The target is acetyl-coenzyme A synthetase from a Clostridia bacterium.

Target sequence: MWYVGRTDDIIKSSGYRIGPFEVESVLMEHPSVMEAAVTGVPDPDRGAVVKASIILAPGYQPSEELKKELQDYVKHTTAPYKYPRIVEFVDSLPKTISGKIRRVEIREKDTKTN

Starting antibody Fv, numbered sequentially along each chain: VH: QVQLVQSGAEVKKPGASVKVSCKASGYTFTKNPMHWVRQAPGQGLEWMGEIDPKSGIINYNEKFKSRVTMTRDTSTSTVYMELSSLRSEDTAVYYCARPGNLGNNNLWGQGTTVTVSS VL: DIQMTQSPSSLSASVGDRVTITCRASQGIDDNLAWYQQKPGKAPKLLIYSADSLETGVPSRFSGSGSGTDFTFTISSLQPEDIATYYCQQDDSAPITFGQGTKLEIK

Predicted starting complex, target first:
Amino acid sequence: MWYVGRTDDIIKSSGYRIGPFEVESVLMEHPSVMEAAVTGVPDPDRGAVVKASIILAPGYQPSEELKKELQDYVKHTTAPYKYPRIVEFVDSLPKTISGKIRRVEIREKDTKTN
Amino acid sequence: QVQLVQSGAEVKKPGASVKVSCKASGYTFTKNPMHWVRQAPGQGLEWMGEIDPKSGIINYNEKFKSRVTMTRDTSTSTVYMELSSLRSEDTAVYYCARPGNLGNNNLWGQGTTVTVSS
Amino acid sequence: DIQMTQSPSSLSASVGDRVTITCRASQGIDDNLAWYQQKPGKAPKLLIYSADSLETGVPSRFSGSGSGTDFTFTISSLQPEDIATYYCQQDDSAPITFGQGTKLEIK
């Protein structure tokens, strides 16, 4: 299935234009990842940094080692510059009734905590 | 079996354009972005940009942005790089390159020599 | 743009020697550095990614280290087939940039 990202979905990080859905798709290939949401978090030096909010599959536990493994997986599987510099393991993702992830809500939460 | 095959050498005059093709085979074309890198004779490597064949998102090196156009054709698994308003300084070998993916290494095309001379 | 400066620009060494090439970034790039080998008339070949990770099928005599701004590439025991030019490359920030290259010759 072809996806062409809308301009308001594109993350501009460190001078790169990064499509969040392609990063999500790569992460979802990893056996530890049950769900992933990819967003930009504002950053004074980079414009934004790529953040992945991940629900782990059963049998996997959060760890710094697993964060590194997922980052390296993205670097090696798609493009080195697209990796999520922030990886957060979460119990749930905000969703609509139809089950779509509410990325705006994730971005708003991250903006308010900074 | 997994390979990137580029179009043949080109000789151009200043002010012309060149369009180099890069055909992918042996892997899922839409899984990886495709980069373009050039190398002038006796010189180092210079990144020109990349295109993601799935999303169509392009990152150009700002140095070339006004003169370069990158496109893809998913039906033929081919990417294209077109450089316009050629100068003698554009004489180089032009490479397409794909980053590694699961179970596969980083991959480069054989290179396309473009010569710009009066 | 992030400038990548390699040292030395060229060197000669004997088979069996330990060879070290350095690469310095003009700003911090974390571990977002790769090392490439290019033999005459051929496309570059990726040896090391993420500063210290060996690409599959690359001989173990090749290694990399460093983070931030200072990086090192090492050949533990030089072989005749290692005659090439070596490049470092960062992709931490656009545009992707390469070092100027280090030409390695066998004495």

All structures and effects described here are computed predictions, plausible but unverified by measurement.

The first mutant changes heavy-chain threonine 30 to tyrosine, light-chain tyrosine 49 to phenylalanine and light-chain aspartate 92 to threonine. Thr30 has no stable target contact, Tyr49 rests against target His76, and Asp92 forms salt bridges with target Arg46 and Arg85. This mutant should bind far less tightly than its parent, the starting design, which is retained. No reliable pose emerges. Losing the charge beside the arginines is a plausible cause, though the edits cannot be separated.

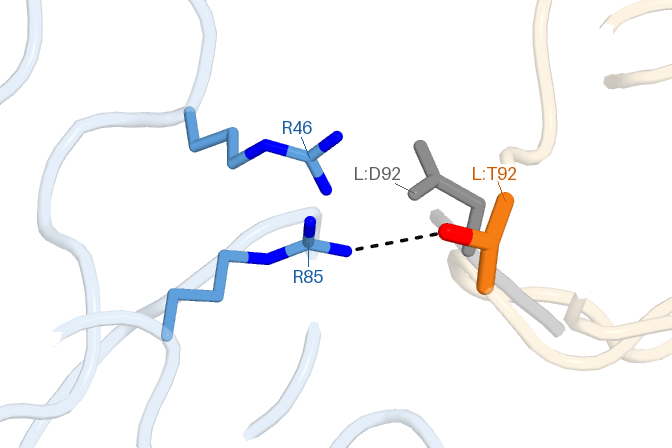
Light-chain aspartate 92 (gray) to threonine (orange), with target Arg46 and Arg85 (blue). Only one of the repeated predictions is pictured each time, with dashes for its possible hydrogen bonds; a bond that most other predictions lack is treated as absent in the text.

Here heavy-chain proline 33 to asparagine, heavy-chain asparagine 101 to threonine and light-chain aspartate 30 to glutamate are examined. Pro33 touches target Ala79, Asn101 meets target Thr77 and shares a backbone hydrogen bond with His76, and Asp30 pairs with target Arg85. Predicted binding is enhanced, and this becomes the parent. Asn33 hydrogen-bonds to target Tyr81, Thr101 stays against Thr77, and the longer Glu30 reaches Arg46 as well as Arg85. Together these gains may outweigh the links lost from heavy-chain Asn32 to target Thr77, light-chain Asp31 to target Lys68, and light-chain Tyr49 to target His76.

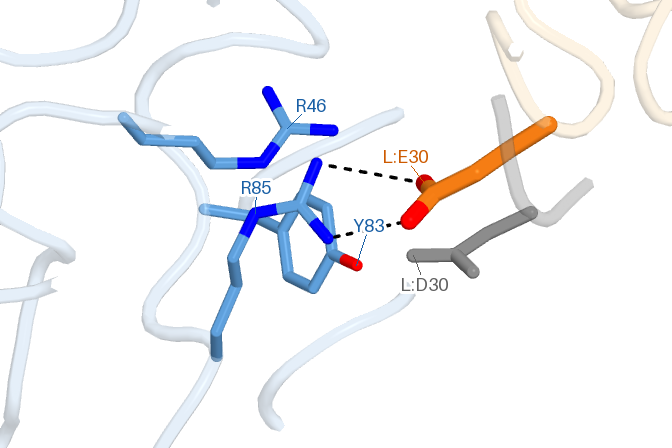
Light-chain aspartate 30 to glutamate, with target Arg46, Tyr83 and Arg85.

Heavy-chain glycine 100 to alanine alters a CDR-H3 position with no lasting target contact. The computed effect on binding is positive, and the edit is carried forward. Ala100 does not engage the target either, but neighboring Thr101 gains contact with target Thr78, while heavy-chain Asp52 loses its salt bridge to target Lys82. Alanine restricts the backbone more than glycine and may steady the loop.

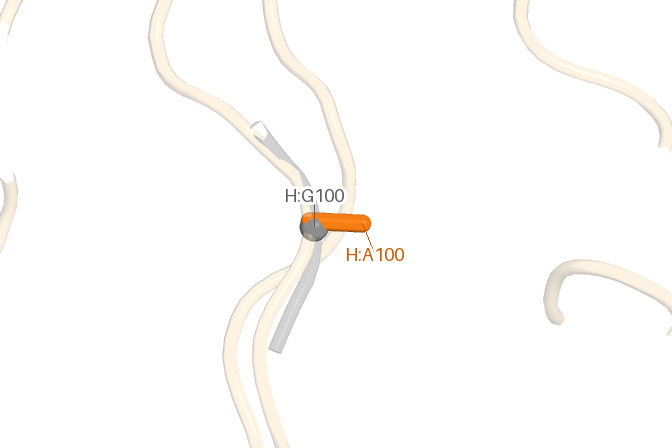
Heavy-chain glycine 100 to alanine, with no target residue near enough to draw.

The next mutant combines heavy-chain asparagine 33 to threonine, heavy-chain leucine 102 to tyrosine and light-chain alanine 94 to proline. Asn33 hydrogen-bonds to target Tyr81, while Leu102 and Ala94 bond backbone to backbone with target His76 and Ser14, respectively. The prediction for binding: strongly unfavorable, so the parent stays. The mutant cannot be placed reliably. Proline lacks an amide hydrogen and could break the bond to Ser14, though the other edits may contribute.

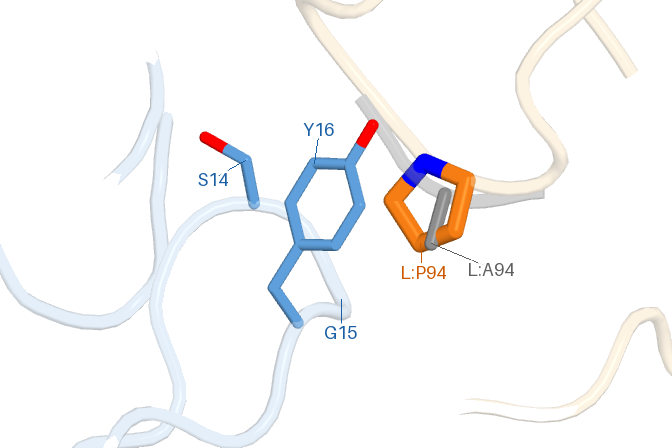
Light-chain alanine 94 to proline, with target Ser14, Gly15 and Tyr16.

Three light-chain edits come together: asparagine 32 to threonine, aspartate 92 to glutamate and serine 93 to proline. Asn32 grazes target Lys75 and Pro80, Asp92 pairs with target Arg46, and Ser93 lies against target Ser14. The edits leave the modelled hold much looser than the parent's and are dropped. The bound arrangement is uncertain. Since the charge is preserved, glutamate's extra length or proline's constraint on CDR-L3 could be responsible, as could Thr32.

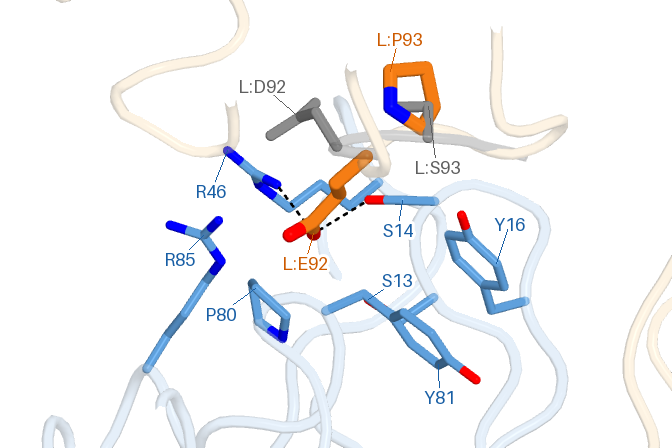
Light-chain aspartate 92 to glutamate and serine 93 to proline, with target residues including Ser14, Arg46 and Arg85.

Heavy-chain proline 99 to phenylalanine accompanies light-chain aspartate 91 to tyrosine and isoleucine 96 to valine. Pro99 has no regular target partner, Asp91 touches target Pro80 and bonds through its backbone to Tyr16, and Ile96 brushes that same tyrosine. The mutant should bind more tightly than the parent, and replaces it. The new residues keep those contacts, while heavy-chain Asp52 regains target Lys82 and heavy-chain Ser55 settles against target Glu22. An aromatic ring may suit nonpolar Pro80 better than a carboxylate, but no single edit can be credited.

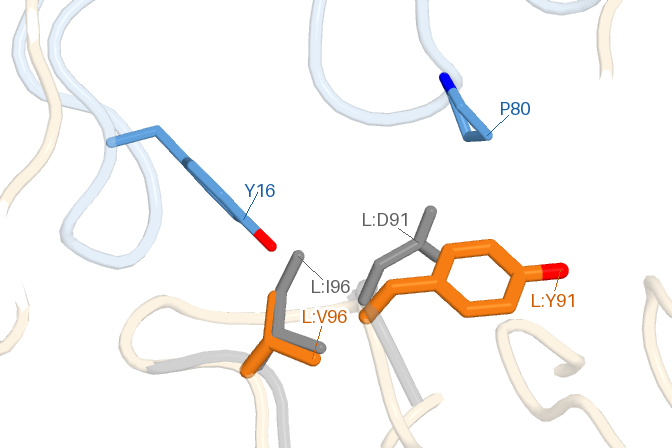
Light-chain aspartate 91 to tyrosine and isoleucine 96 to valine, with target Tyr16 and Pro80.

Here heavy-chain aspartate 52 to serine is examined. This CDR-H2 aspartate pairs with target Lys82 but sits near the like-charged Glu22. Predicted binding is essentially unaffected, and the parent is kept. Ser52 hydrogen-bonds to Glu22, so the new bond and relief from repulsion probably offset the lost salt bridge.

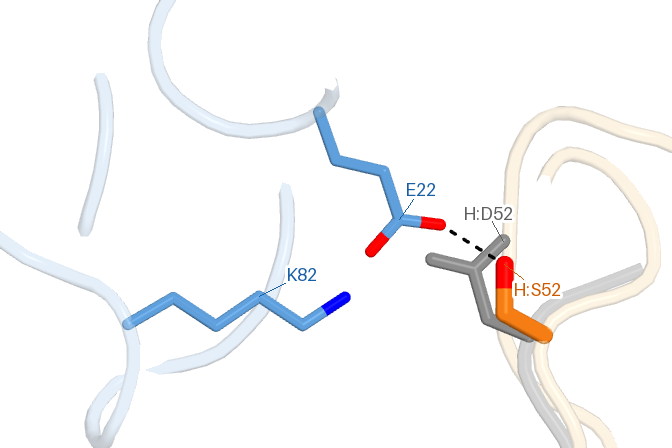
Heavy-chain aspartate 52 to serine, with target Glu22 and Lys82.

Light-chain glutamate 30 to aspartate shortens the CDR-L1 side chain that spans target Arg46 and Arg85. The expected effect on binding is negative, so glutamate stays. Asp30 pairs only with Arg46, and a new salt bridge from heavy-chain Lys31 to target Glu29 does not make up the difference. With charge unchanged, reach appears to matter.

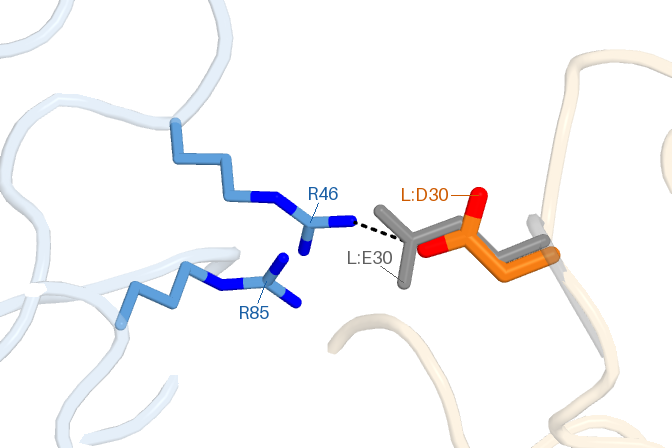
Light-chain glutamate 30 to aspartate, with target Arg46 and Arg85.

Heavy-chain leucine 102 to lysine joins light-chain tyrosine 91 to phenylalanine and alanine 94 to glutamine. Leu102 contacts target His76, Tyr91 meets target Tyr16 and Pro80, and Ala94 lies along target Ser14, Gly15 and Tyr16. The computed result for binding: unfavorable, and the parent stands. All these contacts persist, although heavy-chain Ser55 no longer packs against target Glu22. The contacts do not reveal which edit is costly.

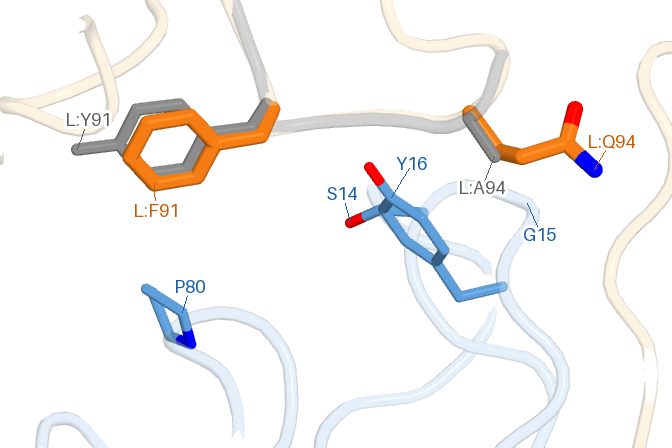
Light-chain alanine 94 to glutamine and tyrosine 91 to phenylalanine, with target Ser14, Gly15, Tyr16 and Pro80.

Heavy-chain leucine 102 to lysine and light-chain tyrosine 91 to phenylalanine, facing target His76 and Pro80, now come with heavy-chain methionine 34 to isoleucine, at a position without steady contact. The edits leave the predicted hold about as it was and are not adopted. Contacts are unchanged. Unless Ile34 compensates, the Tyr91 hydroxyl seems dispensable and Lys102 tolerable, which casts suspicion on Gln94 in the previous mutant.

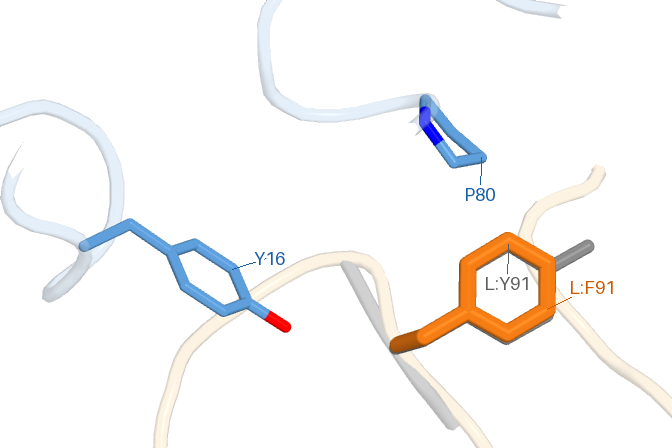
Light-chain tyrosine 91 to phenylalanine, with target Tyr16 and Pro80.

Another mutant has heavy-chain lysine 54 to aspartate, heavy-chain threonine 101 to methionine and light-chain aspartate 31 to arginine. Lys54 skims target Ser25, Thr101 sits against target Thr77 and Thr78, and Asp31 pairs with target Lys75. It should bind far less tightly than the parent and is set aside. Without a dependable pose the causes are tentative: arginine could repel Lys75, and methionine could crowd the target helix.

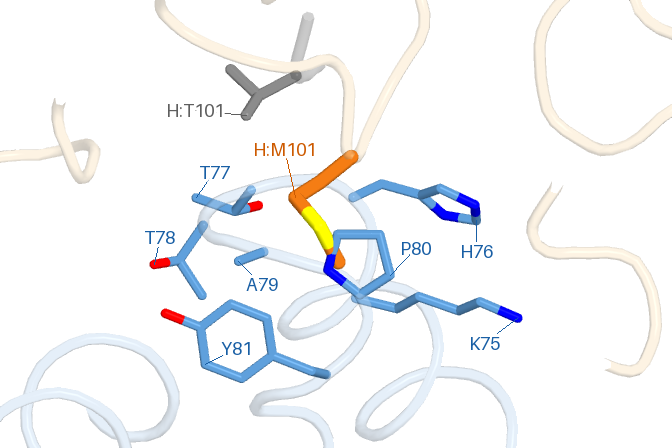
Heavy-chain threonine 101 to methionine, laid onto the parent's pose, with target Lys75 through Tyr81.

Here light-chain alanine 94 to glutamine is examined alone. Ala94 shares a backbone hydrogen bond with target Ser14 and rests on Gly15 and Tyr16. Predicted binding is greatly diminished, so alanine stays. Gln94 keeps the same contacts, and heavy-chain Lys31 gains a salt bridge to target Glu29, so contacts explain neither the loss nor why it exceeds that of the earlier Gln94 combination. A long polar side chain may fit poorly so near the target backbone.

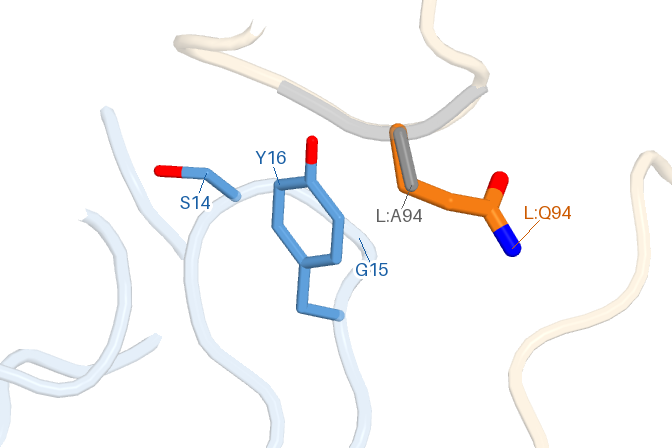
Light-chain alanine 94 to glutamine, with target Ser14, Gly15 and Tyr16.

Heavy-chain lysine 54 to leucine replaces a residue in faint contact with target Ser25. It leaves the modelled hold looser than the parent's and is discarded. Leu54 leans on target Glu22. Heavy-chain Lys31 and Thr101 gain bonds to target Glu29 and His76, but light-chain Asp31 loses target Lys75. That loss, or removing a positive charge near acidic Glu22, may account for the decline.

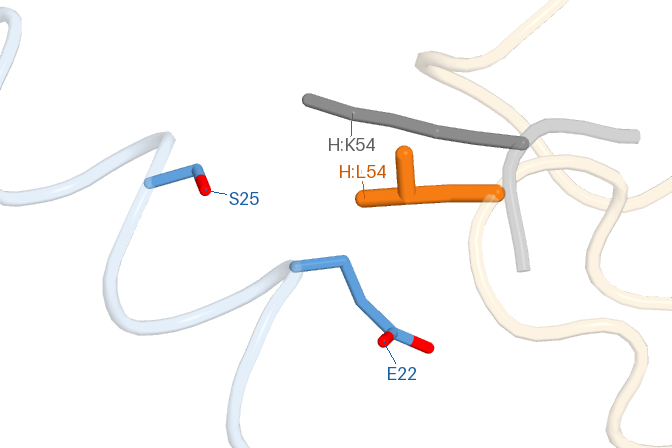
Heavy-chain lysine 54 to leucine, with target Glu22 and Ser25.

Heavy-chain serine 55 to lysine and isoleucine 57 to tryptophan are combined with light-chain aspartate 92 to methionine. Ser55 hydrogen-bonds to target Glu22, Ile57 lies on target Ile10 and Arg17, and Asp92 pairs with target Arg46. The predicted effect on binding is strongly negative, and the parent remains. No convincing complex is found. Methionine cannot form the salt bridge, and the larger CDR-H2 residues may not fit.

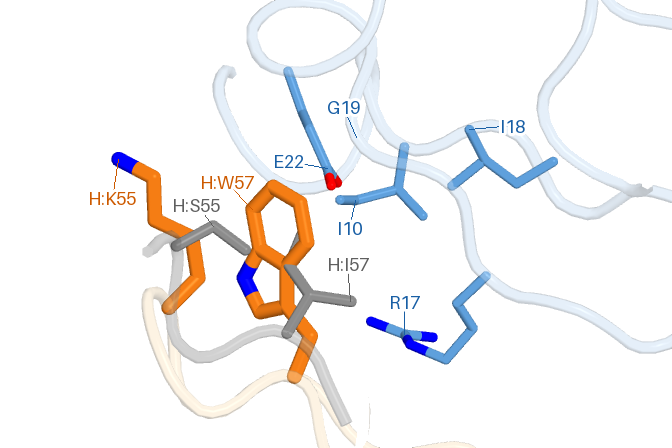
Heavy-chain isoleucine 57 to tryptophan and serine 55 to lysine, with target residues including Ile10, Arg17 and Glu22.

Heavy-chain glutamate 50 to tryptophan and isoleucine 57 to aspartate come with light-chain alanine 94 to phenylalanine. Glu50 hydrogen-bonds to target Tyr81, Ile57 covers target Ile10 and Arg17, and Ala94 adjoins target Ser14 through Tyr16. The expectation for binding: highly unfavorable, so none is kept. The pose is unresolved. Bulky rings at 50 and 94, or a charge against nonpolar Ile10, could each be responsible.

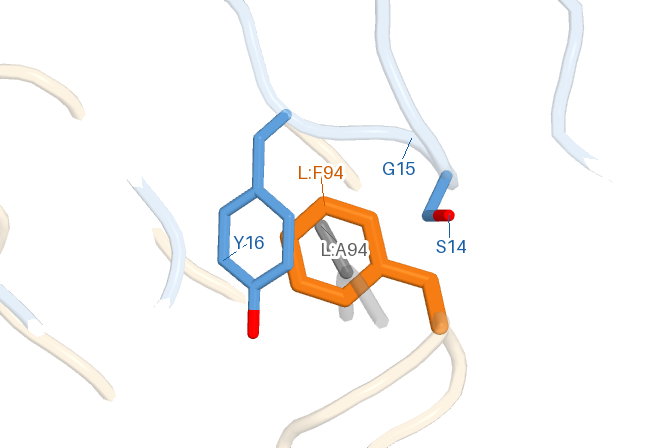
Light-chain alanine 94 to phenylalanine, with target Ser14, Gly15 and Tyr16.

The best design overall carries heavy-chain Asn33, Phe99, Ala100 and Thr101 with light-chain Glu30, Tyr91 and Val96. Its interface is modelled with confidence, and it is predicted to bind far better than the start.

Final sequence: VH: QVQLVQSGAEVKKPGASVKVSCKASGYTFTKNNMHWVRQAPGQGLEWMGEIDPKSGIINYNEKFKSRVTMTRDTSTSTVYMELSSLRSEDTAVYYCARFATLGNNNLWGQGTTVTVSS VL: DIQMTQSPSSLSASVGDRVTITCRASQGIEDNLAWYQQKPGKAPKLLIYSADSLETGVPSRFSGSGSGTDFTFTISSLQPEDIATYYCQQYDSAPVTFGQGTKLEIK

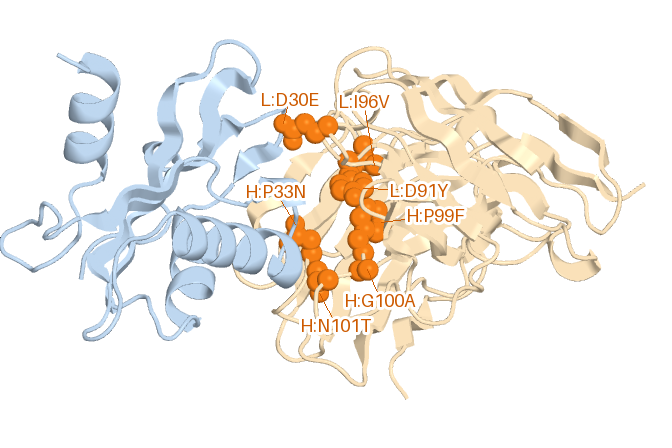
The whole final complex, with the target pale blue, the binder pale orange and side chains that differ from the start as orange spheres.

The predictions favor light-chain acids facing the target's basic residues: Glu30, long enough to span Arg46 and Arg85, Asp92 beside Arg46, and Asp31 beside Lys75. They also favor small light-chain Ala94 against target Ser14 through Tyr16, and appear to accept tyrosine or phenylalanine at light-chain 91, over target Pro80.

On the heavy-chain side, the favored model places polar Asn33 and Glu50 at target Tyr81, small polar Ser55 at target Glu22, nonpolar Ile57 at target Ile10, and Asn59 along target Tyr16 and Arg17. Heavy-chain position 52 accepts aspartate or serine, 54 prefers lysine to leucine, and 100 prefers alanine to glycine, perhaps bracing Thr101 and Leu102 against target His76 through Thr78.

The predictions argue against shortening light-chain Glu30 or placing glutamine at light-chain 94. Replacing light-chain Asp92, reversing the charge of light-chain Asp31, adding prolines to CDR-L3 and putting tryptophans in CDR-H2 also look risky, though these warnings rest only on combined edits.